Engineer: What surface does this minibinder cover on its target, a bacterial YceI family protein?

Target: MLIETGAKVRTAWVIDSAHSVIEFSVRHMVVSTVKGYFRRFEGIIHADEDQPENSQVEAKIEASSIDTGDSKRDEHLRSDDFFNTESFPYISFSSTKIERTSENTADVHGNLTIRDVTLPVVLHTTFEGQLIDAYGKQRAAFSAETEINRKDYGLRWNALLESGQAVVSDKVKITLHIAAVKSE

Starting binder: SEDEEEEREYFESLARVFVYKARIYLEDNGGELTEEDIQDLLFWFQFYLQQFRRNGYFELAEKFFKKSEEFMKDRSKEVLEKIKELYKKEILER

Here is the predicted structure of the unmutated complex.
Amino acid sequence: MLIETGAKVRTAWVIDSAHSVIEFSVRHMVVSTVKGYFRRFEGIIHADEDQPENSQVEAKIEASSIDTGDSKRDEHLRSDDFFNTESFPYISFSSTKIERTSENTADVHGNLTIRDVTLPVVLHTTFEGQLIDAYGKQRAAFSAETEINRKDYGLRWNALLESGQAVVSDKVKITLHIAAVKSE
Amino acid sequence: SEDEEEEREYFESLARVFVYKARIYLEDNGGELTEEDIQDLLFWFQFYLQQFRRNGYFELAEKFFKKSEEFMKDRSKEVLEKIKELYKKEILER
Repeated sequence: MLIETGAKVRTAWVIDSAHSVIEFSVRHMVVSTVKGYFRRFEGIIHADEDQPENSQVEAKIEASSIDTGDSKRDEHLRSDDFFNTESFPYISFSSTKIERTSENTADVHGNLTIRDVTLPVVLHTTFEGQLIDAYGKQRAAFSAETEINRKDYGLRWNALLESGQAVVSDKVKITLHIAAVKSE
Repeated sequence: SEDEEEEREYFESLARVFVYKARIYLEDNGGELTEEDIQDLLFWFQFYLQQFRRNGYFELAEKFFKKSEEFMKDRSKEVLEKIKELYKKEILER
């Protein structure tokens, strides 16, 4: 078999959703915070380990996997009042540009789709390190954060009912803790 | 300042994520941690401590450790002993 000279295929790193976390938080009345997680998602990093800026990230999140610790709230968030998971089962991200900001940090630009709306976001990402696990597989760890405005996606947060002052912040903070396993 | 408040809230969220991960791993495995789950928890615990140290948030590191210790004491002796060792190494002996 002939190998093309000078061509380096990106190495695939599969996100290990069992050991990764997607957290979101929204402030309620400035003084309290509602936290939630998405339990089911998948993604792949096509890594250029020599030049990380040439890497690509693709991910999709099962919107129905939302977990705020309150089953009635989670049911409401799945309904057509919010995520409408029957019509829009996935939240997705596709990277467009990666800019290195330090030796171990980068801004990962990409398009985030929630429901029928796609908007650009920047994931402020830190490479936390890597190890070889007990089965000989290479694992890499990343942390990332970003902030979105939920109303830009048409998301209404009507599940918080407190004393007639159910004001929920438009800003949603998203925090990612990603473990990825080298495929090759 | 407003920037300091937002930064502190970010680091507090890291502490919540650790306990959430541990809870989910235990729930998914009937109250037990797999070797892979233990390695993952310890790996992230060390990273979080290093971020607290690097940014001077030693009081938050102590709160994070105490919450992690309280959660683990009746759930995993192995993780409990190892997070004590990591906290000593990364925070107390810095």

Analyst: Two binder helices lie across a face of strands and adjoining loops. All structures and binding effects here are computed predictions, not measurements.

Engineer: Each round is compared with the best design so far, the parent sequence. Would F47I change binding?

Analyst: Yes, predicted binding is far stronger. On helix 2, phenylalanine rests against target E128 and G129; isoleucine also reaches Q130, L131 and A141, so its branched shape seems to fit these strands better. Binder Y10 and S13 gain hydrogen bonds too. The substitution is kept.

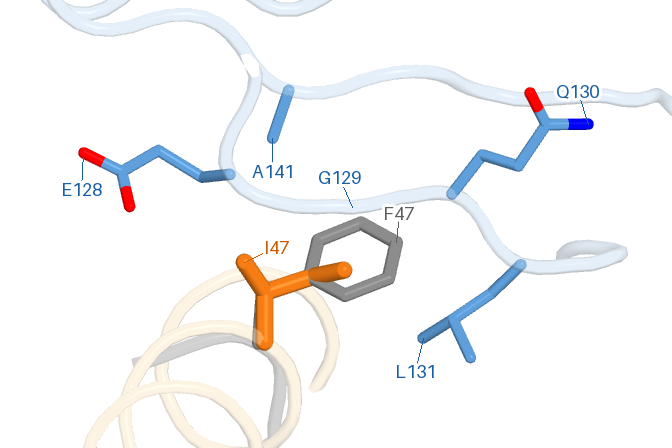
F47I beside target E128 to L131 and A141, with the old side chain gray, the new one orange and target residues blue. In every panel, a dashed line is a polar contact in that particular model; the text follows the consensus of the predictions, so the two can differ.

Engineer: Is Q50I bad news for binding?

Analyst: Yes, predicted binding suffers badly. This helix 2 glutamine only grazes target L131, and isoleucine makes no lasting contact. The new hydrogen bonds from binder Y10 and S13 disappear, though the local contacts don't explain why.

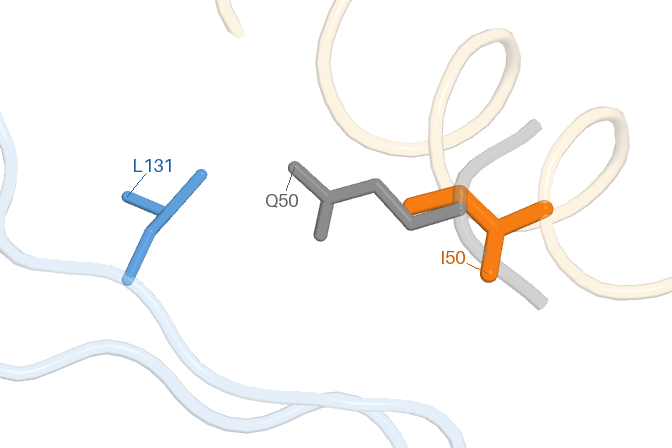
Q50I near target L131.

Engineer: Can I47H out-bind the parent sequence?

Analyst: No, it is predicted to fall far short. The binder can no longer be placed reliably. A polar ring presumably suits the patch around target L131 and A141 less well than isoleucine.

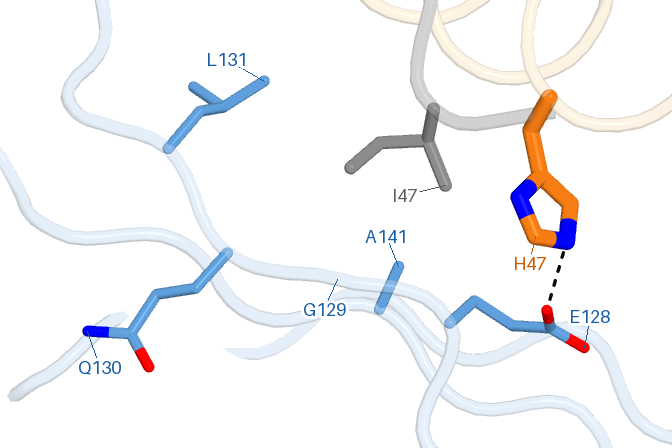
I47H with target E128 to L131 and A141.

Engineer: I'm curious whether Y20V leaves the target bound more firmly.

Analyst: No, far less firmly in the prediction. The helix 1 tyrosine leans on target Y37, whereas valine leaves the binding arrangement uncertain. It may be too short to reach that ring.

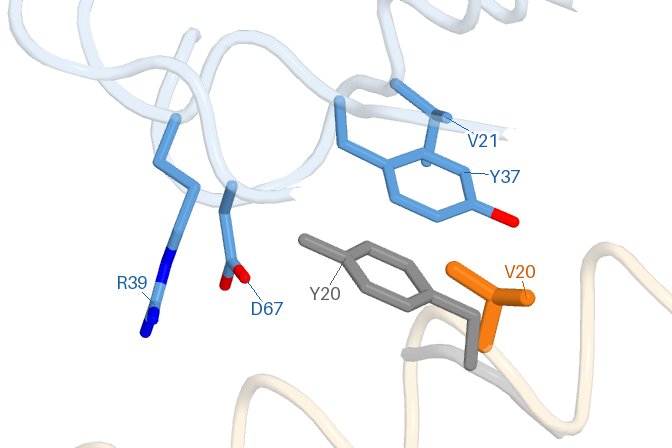
Y20V with target V21, Y37, R39 and D67.

Engineer: Describe the change in predicted affinity from Y20W.

Analyst: It falls. Tryptophan keeps the contact with target Y37 and adds V21, so the contacts don't explain the loss. Touching more of the target need not mean fitting it better.

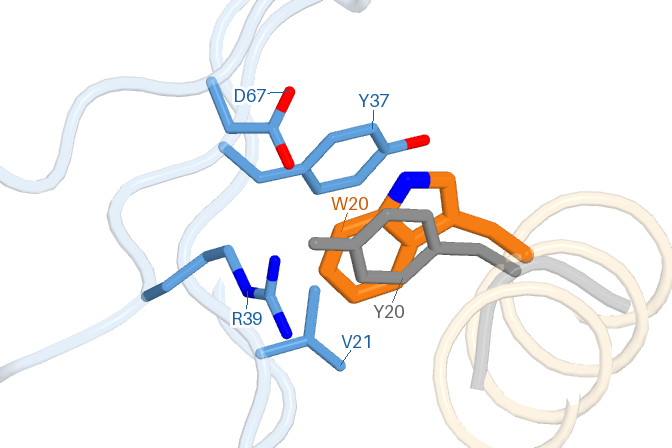
Y20W with target V21, Y37, R39 and D67.

Engineer: Would Y48M make the binder hold on any differently?

Analyst: Yes, far more weakly, as modelled. This helix 2 tyrosine lies against target E128 and hydrogen-bonds to S143 and H177. Methionine keeps none of that, suggesting that the rigid ring and its hydroxyl suit this polar spot.

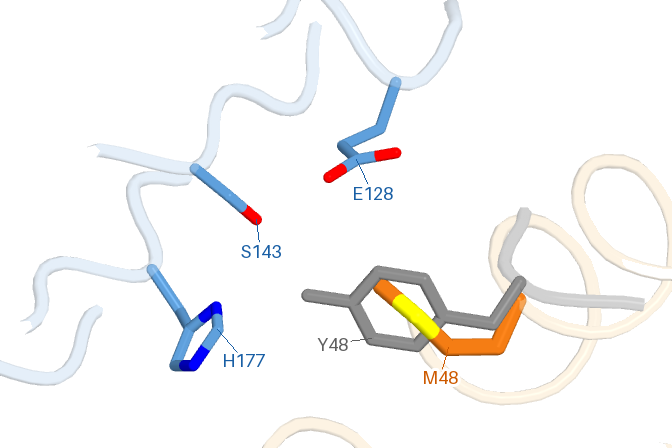
Y48M with target E128, S143 and H177.

Engineer: Real talk, does Y25L hurt binding?

Analyst: No, predicted binding rises sharply. Both side chains meet target loop residue H19 from helix 1, but the binder shifts, bringing its Y10 onto target T175 and H177 while giving up some polar contacts. The smaller leucine may allow better seating. It joins the parent sequence.

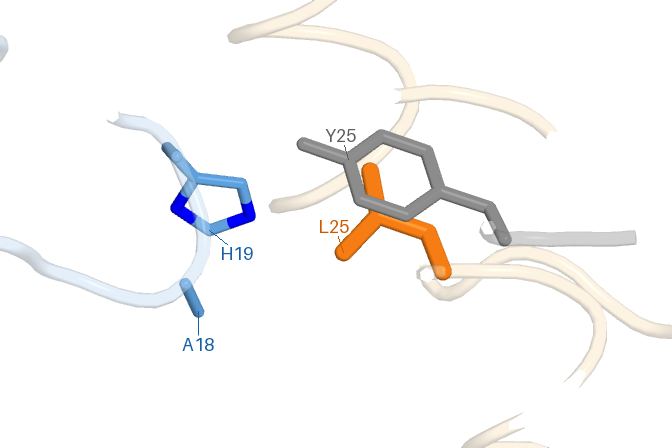
Y25L beside target A18 and H19.

Engineer: Can the E27K variant beat that parent?

Analyst: No, its computed binding falls far short. On helix 1, glutamate forms a salt bridge with target R39. Lysine puts a positive charge there instead, probably turning attraction into repulsion.

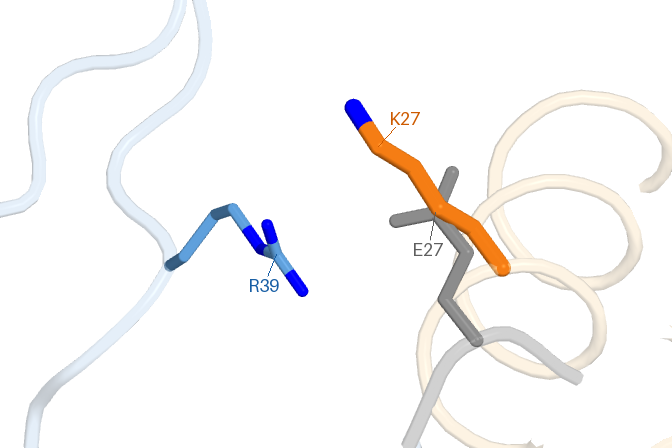
E27K near target R39.

Engineer: Does W44T leave the target held more firmly?

Analyst: No, the predicted hold is far weaker. From helix 2, tryptophan spreads across target A141, H177 and I178. Threonine makes no stable contact and likely leaves a gap in the interface.

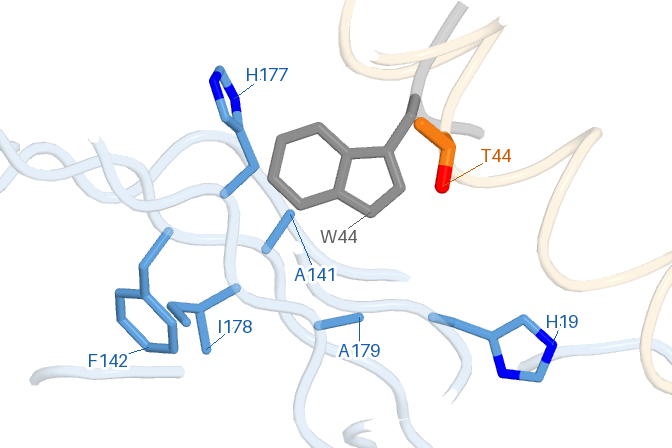
W44T with target H19, A141, F142 and H177 to A179.

Engineer: What happens to predicted affinity with K21R/I24V/R54P?

Analyst: It drops steeply. On helix 1, position 21 still touches target H19 and V21, and position 24 still touches target R39. Proline removes the salt bridge to target E128 and may distort helix 2. That makes it a plausible cause, but this round doesn't isolate it.

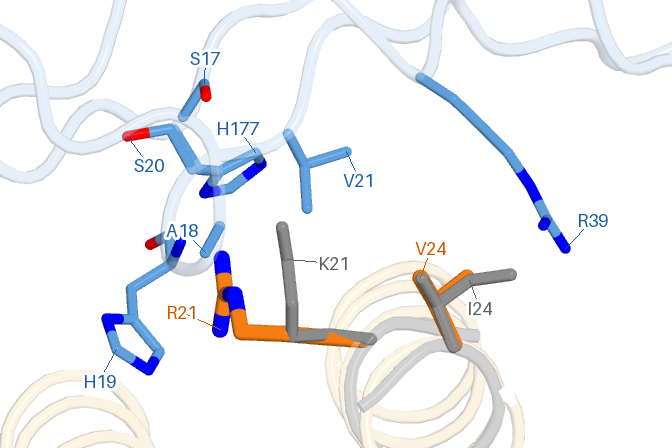
K21R and I24V with target S17 to V21, R39 and H177.

Engineer: Would R16D/Q39M/D40M bind any differently?

Analyst: Yes, more strongly, by prediction. On helix 1, aspartate forms a salt bridge with target K35, where arginine had set like charges together. On helix 2, M39 keeps the contact with target D133 and adds R139, while binder M40 stays on target H19 and trades a salt bridge with R139 for packing. Charge matching and nonpolar contact may both help, but their shares are unknown. All three carry forward.

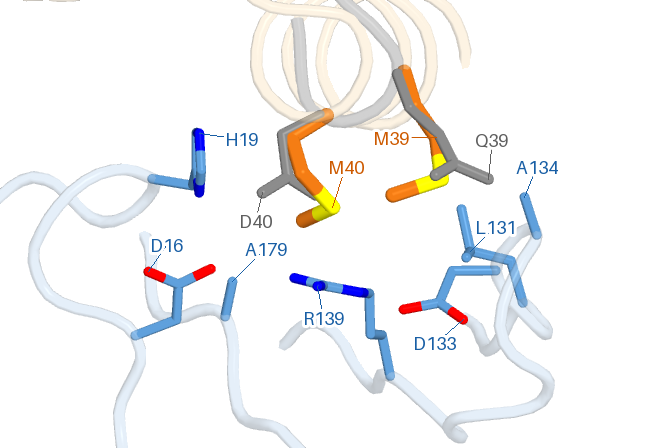
Q39M and D40M with target residues including H19, D133 and R139.

Engineer: Is S13A/M39G/F43W bad news?

Analyst: No, predicted binding is about level. Position 13 on helix 1 only brushes target E23 and K35 either way. On helix 2, glycine gives up target D133 and R139, while tryptophan adds target R139 and A140 to the phenylalanine's contacts. Loss and gain may cancel, and the parent sequence stays.

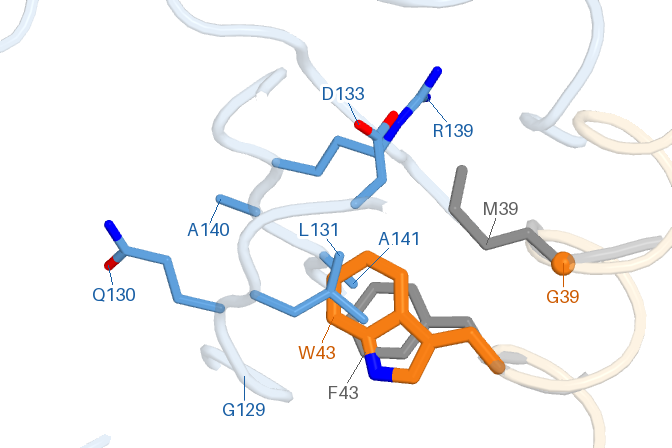
M39G and F43W with target residues including L131, D133, R139 and A140.

Engineer: Can S13W/V17W/W44I out-bind the parent?

Analyst: No, it is expected to bind far worse. Binder W13 gains packing and a hydrogen bond to target E23, and binder W17 retains target V21 and H177. Isoleucine, however, loses W44's strand contacts and its hydrogen bond to the target H19 backbone. That echoes W44T, though the added bulk on helix 1 could also hurt.

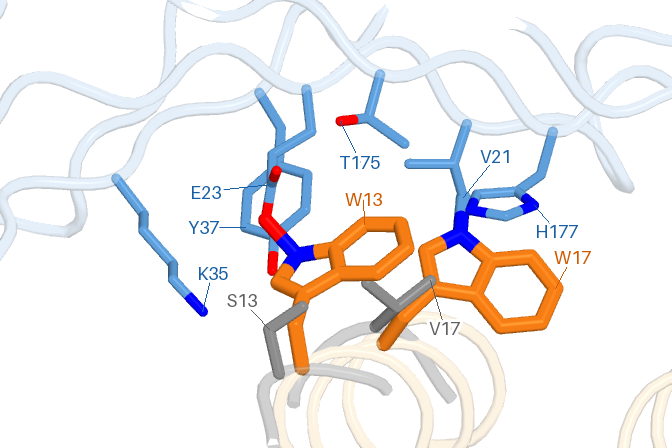
S13W and V17W with target residues including V21, E23, K35 and H177.

Engineer: I wonder whether Y20R gives a firmer grip.

Analyst: No, the modelled grip is about as firm, so tyrosine stays. Arginine still lies against target Y37 and adds a salt bridge to D67, perhaps offset by the nearby positive charge of target R39. An aromatic ring appears optional here.

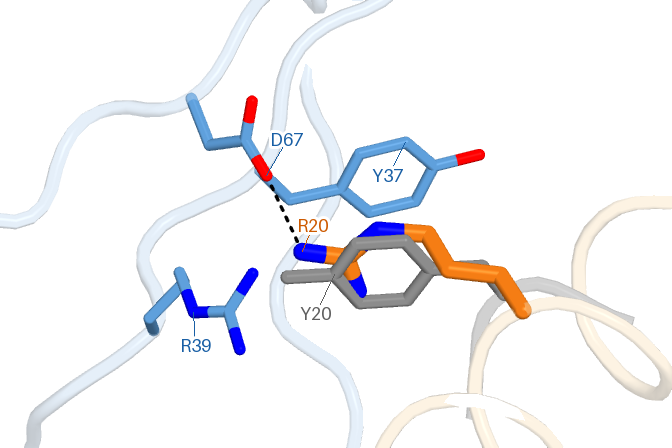
Y20R with target Y37, R39 and D67.

Engineer: Describe the effect of I24W on predicted affinity.

Analyst: It holds steady. Both side chains rest on target R39, so the larger ring seems to add little, despite new hydrogen bonds from binder Y20 and K21. Isoleucine is retained.

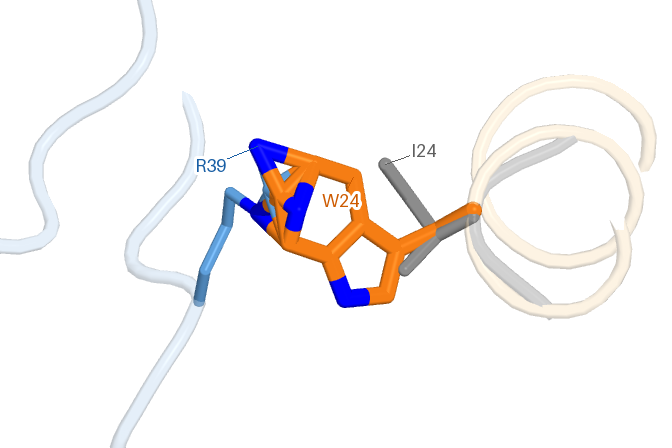
I24W beside target R39.

Engineer: Would E36Q alter binding?

Analyst: No, predicted binding is essentially unchanged. This helix 2 glutamate pairs with target R139 but sits near the target's negative D16. Glutamine instead hydrogen-bonds to target D133 and the A134 backbone, apparently an even trade. It is not kept.

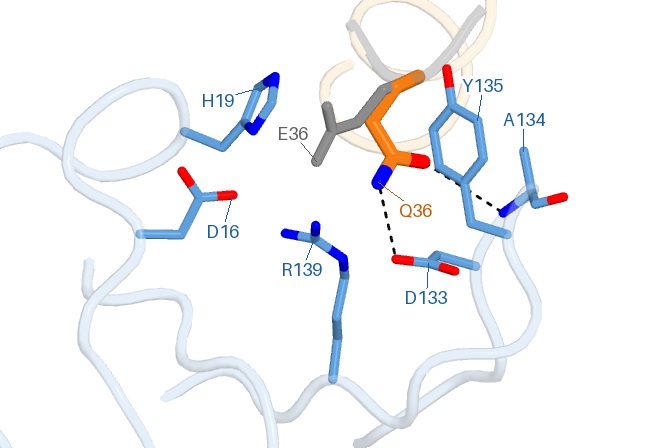
E36Q with target D16, H19, D133 to Y135 and R139.

Engineer: Which design comes out best overall?

Analyst: The one carrying R16D/Y25L/Q39M/D40M/F47I, predicted to bind far more strongly than the start: SEDEEEEREYFESLADVFVYKARILLEDNGGELTEEDIMMLLFWFQIYLQQFRRNGYFELAEKFFKKSEEFMKDRSKEVLEKIKELYKKEILER

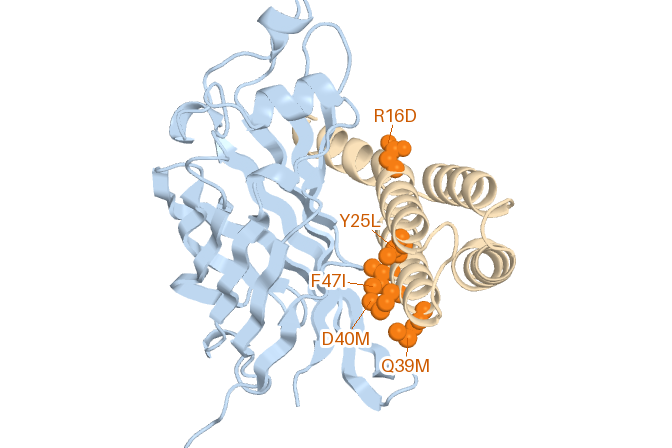
The whole final complex, with the target pale blue, the binder pale orange and side chains that differ from the start as orange spheres.

Engineer: What does this target want from a binder?

Analyst: On helix 2, the predictions favor the broad ring of W44 over target A141 and H177, the hydrogen-bonding Y48, and a branched, nonpolar isoleucine at 47. On helix 1, they favor leucine at 25 against target H19, tyrosine or arginine at 20 against target Y37, and an acid at 27 near target R39. Aspartate at 16, facing target K35, and methionines at 39 and 40 are favored as a set. Binder positions 24 and 36 each tolerate the single substitution tried.

The predictions argue against shrinking binder W44, methionine at 48, histidine at 47, valine or tryptophan at 20, lysine at 27 and, less certainly, proline at 54. They also favor keeping binder Q50 over isoleucine, even though it hardly meets the target.